# Reading a nanobody interface with Otu1, residue by residue

The target is the OTU domain of ubiquitin thioesterase Otu1 from Drosophila melanogaster.

Target sequence: LLKKVVPADNSCLFTSIRFVLNGKVDNEGSEMMRHIIAQEVAADPQSYNDAVLGKSNAEYCAWIQKADSWGGAIEVSILSNYYGIEIDVVDIQNAIINRFGEDKNFGLRVFLLFDGIHYDPLYME

Starting nanobody, numbered sequentially along the chain: QLQLVESGGGLVQAGGSMRLSCAASGFGIILLFGWHRQAPGKQRELVAKIYEDSTTYDDSVKGRFTISRDNTKNTVYLQMNSLKVEDTAVYYCAAIAMDRRRIDLYWGQGTQVTVSS

The predicted pose of the binder on its target:
């Protein structure tokens, strides 16, 4: 079990997910993932309402597409469903594991490490 | 069979010292070891954790307790100095570890630490 250190910027979640999907670190995948999230949020305002998002659906869609916005649990959940993968986040700050998409039985499981600020992917050789 | 087995608990006078050990067997890869404690009527709380060489402590034990690990023995230790009556609790070893392509949180059975005044 290995950790791939990705750039410590506001897109580290998306870079980490791209690595577990494609095996490489690149900047272009983050912008695409932000667009995917905005499309999924906009398409389901009943699920993604002000109470869930902390702002209006339209404001959230604009916000997540900014390069300086931070991705979190909502984004992990959306990308888990979008790509059809279980994403398990090992939170070493709190010593817990947050599992996304476990109940969907996708047949593929990937791992991220979260230290309280930064995400990096975990992988097996 | 995956197991975490604590040892070293018992009765100690306030101001004394005690060392807890936790031996892990059957695990391939252990990412993180932790020590938690649960006093009667209280929720289980994290006391100390170690990830690679990085250690973290609850404020109530900082400077008094030291967590360490021996990767050759797959064992984690908690050195407890300057013990106080409020340190009385059941102490649990915990590990975040890989088993059969899944990462899970595993717990030991617990060991009682009683600090008398």
């Amino acid at each position: 079990l290995l950790k791939k250190v990705v750039p410590a910027d506001n897109s580290c979640l998306f870079t980490s997910i791209r690595f577990v999907l494609n095996g490489k670190v690149d900047n272009e995948g983050s912008e695409m993932m932000r667009h995917i999230i905005a499309q999924e949020v906009a398409a389901d305002p009943q699920s993604y309402n002000d109470a869930v998002l902390g702002k209006s659906n339209a404001e959230y869609c604009a916000w997540i597409q900014k390069a300086d916005s931070w991705g979190g649990a909502i984004e992990v959940s959306i990308l888990s469903n979008y790509y059809g993968i279980e994403i398990d986040v090992v939170d070493i700050q709190n010593a817990i594991i947050n599992r996304f998409g476990e109940d969907k039985n996708f047949g593929l499981r990937v791992f991220l490490l979260f230290d309280g600020i930064h995400y990096d992917p975990l992988y097996m050789e | 069979q995956l197991q975490l087995v604590e040892s070293g608990g018992g009765l100690v006078q306030a101001g004394g010292s005690m060392r807890l050990s936790c031996a892990a067997s059957g695990f391939g890869i252990i990412l993180l070891f932790g020590w938690h404690r649960q006093a009667p009527g209280k929720q289980r709380e994290l006391v100390a954790k170690i990830y690679e060489d990085s250690t973290t402590y609850d404020d109530s034990v900082k400077g008094r307790f030291t967590i360490s690990r021996d990767n050759t023995k797959n064992t984690v230790y908690l050195q407890m100095n300057s013990l106080k009556v409020e340190d009385t609790a059941v102490y649990y070893c915990a590990a975040i570890a890989m088993d059969r392509r899944r990462i899970d949180l595993y717990w030991g059975q617990g060991t009682q630490v009683t600090v008398s005044s």

All structures and effects on binding described here are computed rather than measured, so they may be mistaken.

## CDR1, CDR3 and the target's strands

What happens when L31M puts a more flexible side chain into the binder's CDR1? The substitution is computed to be unfavorable, and the starting sequence remains the working design. Methionine lies against target L1 just as leucine does. Elsewhere, binder I29 loses L1, while binder I103 gains it and binder L46 reaches target A95. These mixed shifts offer no clear explanation.

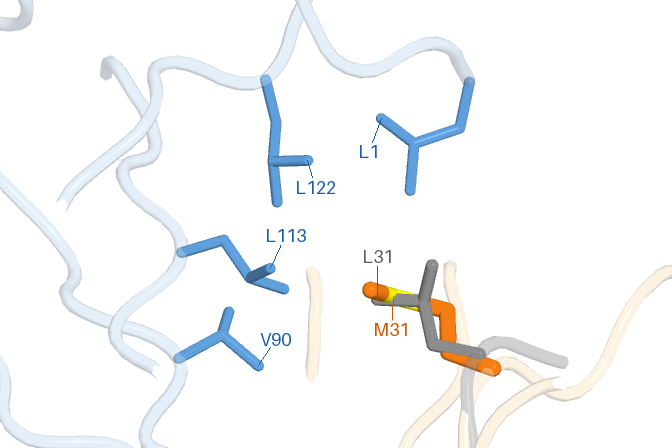
L31M, with the old side chain in gray, the new one in orange, and target L1, V90, L113 and L122 in blue. Here and below, any dashes link polar atoms that lie close in one sampled model; only those that persist from model to model count as bonds in the text.

How much does one carbon matter when I96V shortens a residue in the binder's CDR3? This variant is inferior by the score. Isoleucine rests against target V90 and A95, whereas valine only grazes target V90 and I97. The shorter side chain probably leaves this hydrophobic patch underfilled, and isoleucine stays.

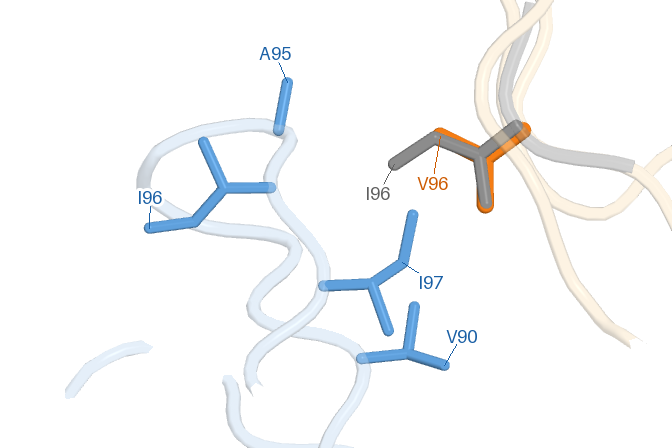
Binder substitution I96V beside target V90, A95, I96 and I97.

What does R102S do by removing a positive charge from CDR3? It is predicted to destabilize the complex. Arginine sits near two like charges, target R99 and R109, which might look like a liability. Yet it also lies along R99 and forms a salt bridge with target E102. Serine's hydrogen bond to R109 apparently cannot replace those interactions.

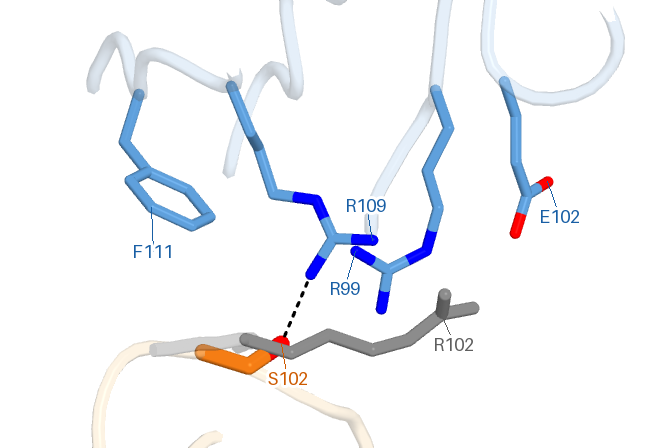
R102S among target R99, E102, R109 and F111.

Suppose two hydrophobic residues become charged together, with I29E in CDR1 and L105K in CDR3: what follows? The pair is predicted to be beneficial, and both enter the working design. Binder E29 keeps little of isoleucine's contact with target L1. Binder K105 donates a hydrogen bond to the backbone of target A95, where leucine only skimmed A95 and I97. Lysine is the likelier contributor, although this variant alone cannot separate the two.

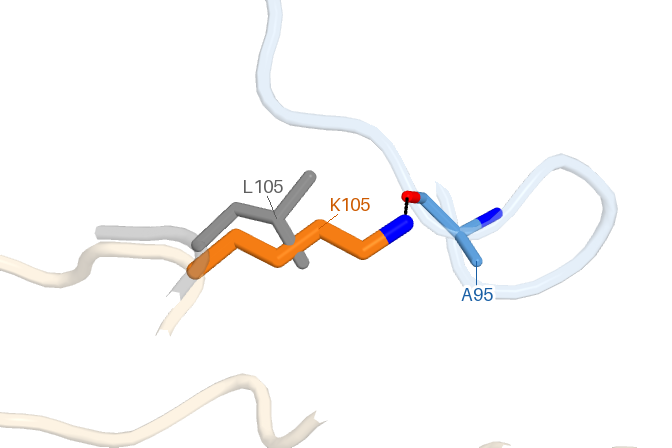
L105K next to target A95.

And if R101G removes a CDR3 side chain altogether? The result is superior by the score, so glycine is carried forward. Both residues hydrogen bond to target R109 through their backbone, so the contacts do not explain the gain. Glycine may let the loop bend more comfortably, or losing a positive charge may help near the target's arginines.

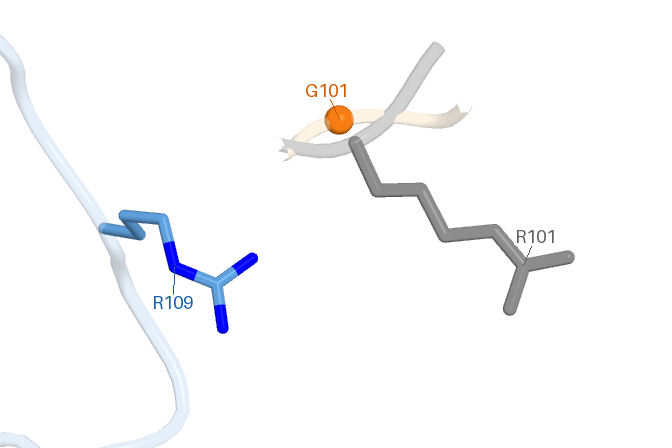
R101G alongside target R109.

What comes of returning the binder's CDR1 to its starting sequence with E29I? The reversal is predicted to be neutral, and glutamate stays. Isoleucine regains target L1, while binder M98 loses contact with target M124 and binder R102 no longer lies along target R99. This indifference at position 29 suggests that L105K supplies the benefit of the earlier pair.

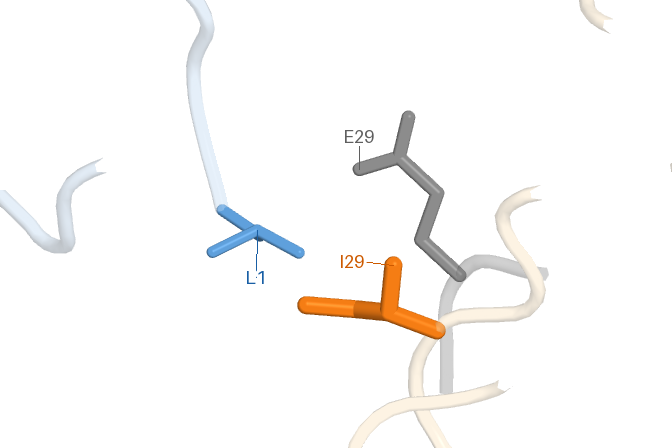
E29I near target L1.

## CDR3 around target R99, R109 and A95

How does the complex respond when D104Y replaces a small acid in CDR3 with an aromatic ring? The substitution is predicted to be strongly deleterious. Aspartate forms a salt bridge with target R99, which tyrosine cannot do. No reliable bound arrangement emerges for this variant, so its contacts are unknown; lost charge and added bulk are both plausible causes.

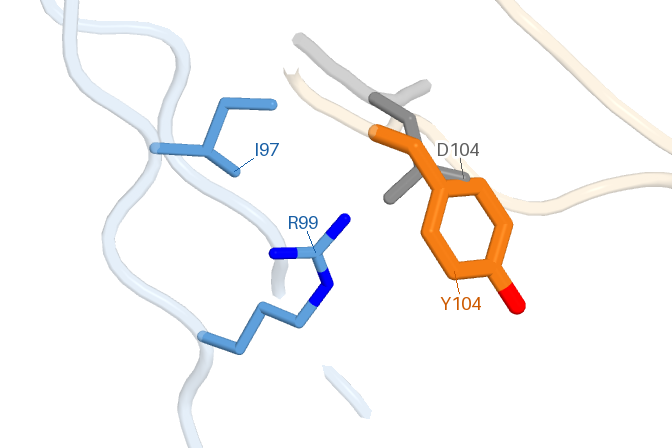
D104Y with target I97 and R99.

Where does threonine rank against arginine, when R102T is made in CDR3? It is inferior by the score. Like serine, threonine hydrogen bonds to target R109. It gives up the salt bridge to target E102 and the close fit against R99 and R109, which suggests that a short polar group cannot span this site.

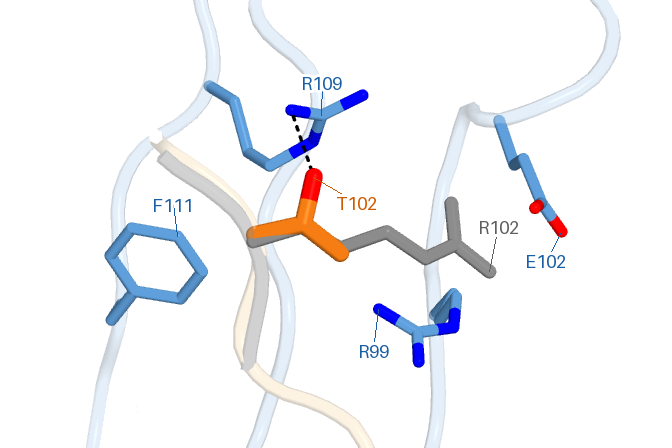
R102T facing target R99, E102, R109 and F111.

What about a larger residue there, R102Y, combined with M98L in the same loop? Together they are computed to be unfavorable, and neither is kept. Tyrosine lies against target R99 and R109 and hydrogen bonds to R99, but has no charge to pair with target E102. Leucine retains target M124 while losing methionine's contacts with target L1 and F111. The backbone hydrogen bond from binder G101 to R109 also disappears. Either substitution could be responsible.

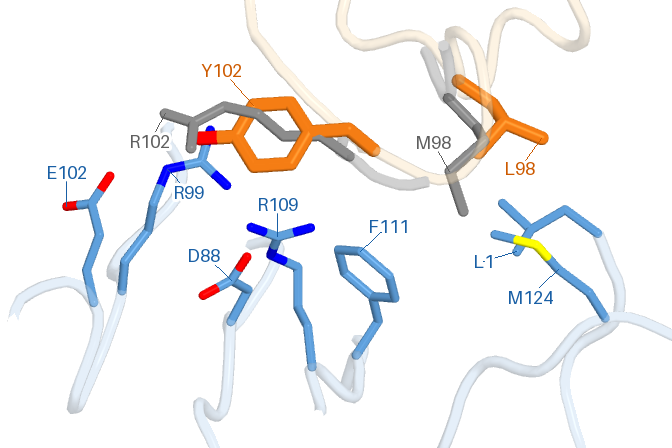
R102Y and M98L amid target L1, D88, R99, E102, R109, F111 and M124.

Does it matter if K105M swaps the CDR3 lysine for an uncharged chain of similar shape? The exchange is predicted to be neutral, and the working design keeps lysine. Methionine replaces the hydrogen bond to target A95 with nonpolar contact at the same residue, and binder I96 picks up target V90. A long, unbranched side chain that reaches A95 may matter more here than charge.

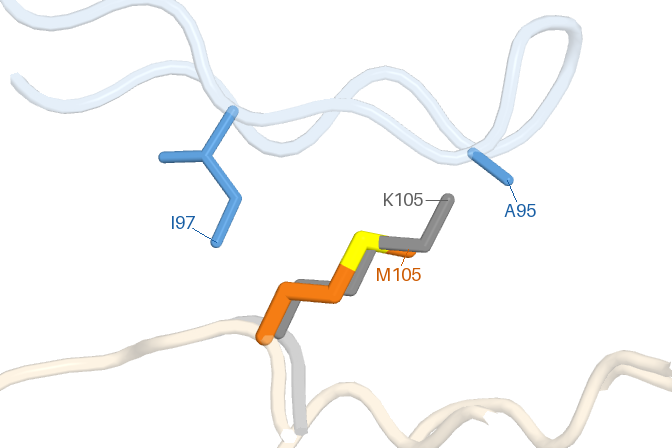
K105M beside target A95 and I97.

## CDR2 and the neighboring loops

What is the effect of T55G, which strips a side chain from CDR2? It is computed to be slightly favorable and joins the working design. Neither residue makes lasting contact with the target. Binder K49 trades its hydrogen bond to the backbone of target I92 for close contact with that residue, so the small gain may come indirectly from a shift in the loop.

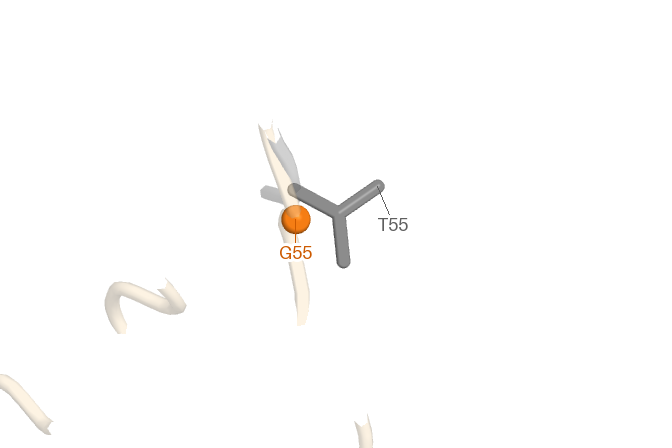
T55G, with no target residue close enough to be drawn.

How does a bulky ring fare in CDR1, with L32W? This variant is predicted to destabilize the complex. Tryptophan keeps leucine's contacts with target I92 and A95 and adds a hydrogen bond to the I92 backbone, while binder E52 gains a salt bridge to target K3. Binder K49 recovers its hydrogen bond to I92 but loses its snug fit against target I92 and Q93. Perhaps the ring crowds its neighbors; added contacts alone are a poor guide.

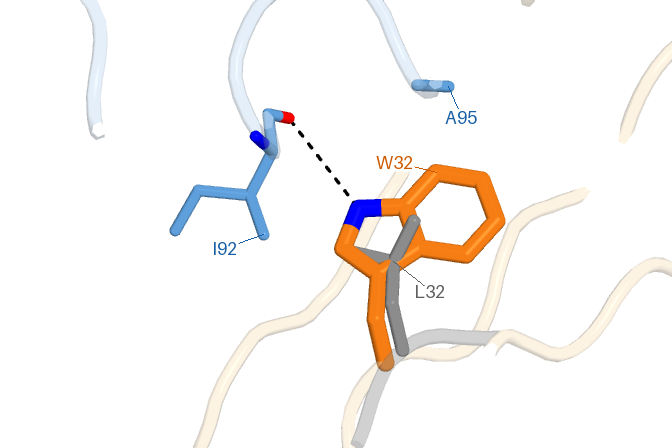
L32W against target I92 and A95.

With G55 now in the binder, what does R102T do in CDR3? It is again predicted to be deleterious. This time threonine only brushes target R99, R109 and F111. Every replacement tried for binder R102 loses the salt bridge to target E102, supporting the inference that arginine's charge and reach together suit this site.

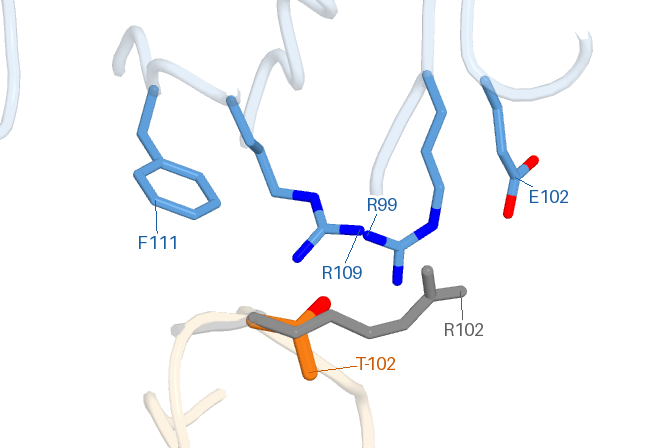
R102T surrounded by target R99, E102, R109 and F111.

What do two conservative substitutions, Y51F in CDR2 and D104E in CDR3, do together? They are computed to be highly unfavorable. Phenylalanine still meets target I92 and L113, and glutamate still pairs with target R99. Binder L32 and K49 both lose contact with I92, but the contacts hardly account for so large a drop. The missing hydroxyl, the longer acid, or both could be at fault.

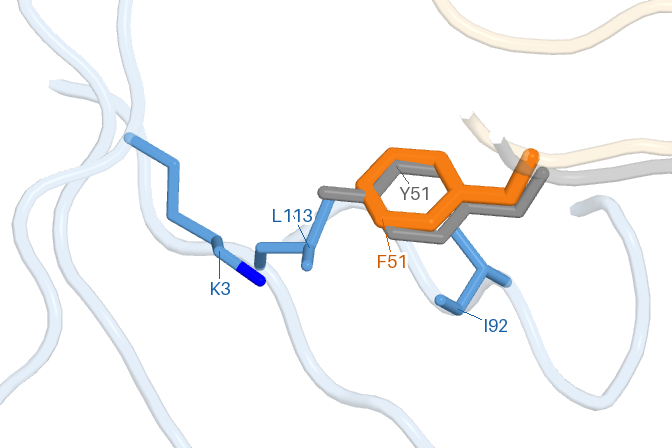
Y51F near target K3, I92 and L113.

## The interface as a whole

The best design of the series carries I29E, T55G, R101G and L105K. It is far superior to the start by the score, and its interface is predicted with confidence.

Final sequence: QLQLVESGGGLVQAGGSMRLSCAASGFGEILLFGWHRQAPGKQRELVAKIYEDSGTYDDSVKGRFTISRDNTKNTVYLQMNSLKVEDTAVYYCAAIAMDRGRIDKYWGQGTQVTVSS

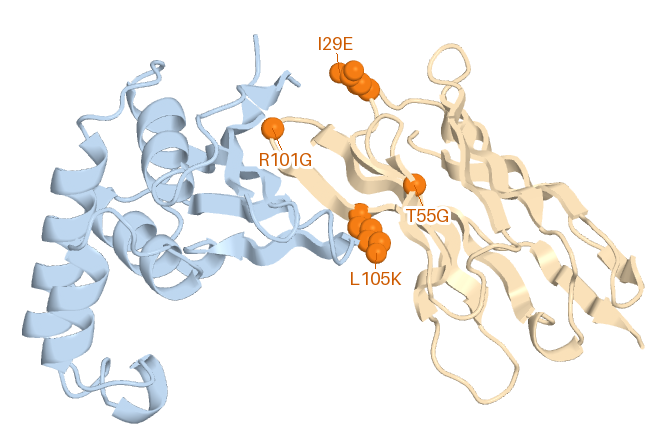
The whole final complex, with the target in pale blue, the binder in pale orange, and side chains that differ from the start as orange spheres.

So what does Otu1 want from a binder? The predictions favor well-fitted nonpolar contact across its strands and adjoining loops. Binder L31, L32 and Y51 together cover target V90, I92, A95 and L113, with binder K49 alongside at I92 and Q93. From CDR3, I96 meets target A95 and I97, M98 reaches target L1, F111 and M124, and I103 lies against target V90 and F111.

At the charged patch, they favor aspartate at binder position 104 for target R99, and arginine at 102 for target E102. The backbones of binder G101 and I103 hydrogen bond to target R109 and R99, respectively, and position 101 needs no side chain. Binder position 105 accepts lysine or methionine, and position 29 glutamate or isoleucine.

The predictions argue against shortening binder I96 or R102, placing methionine at 31, introducing large rings at 32 or 104, and combining M98L with R102Y or Y51F with D104E.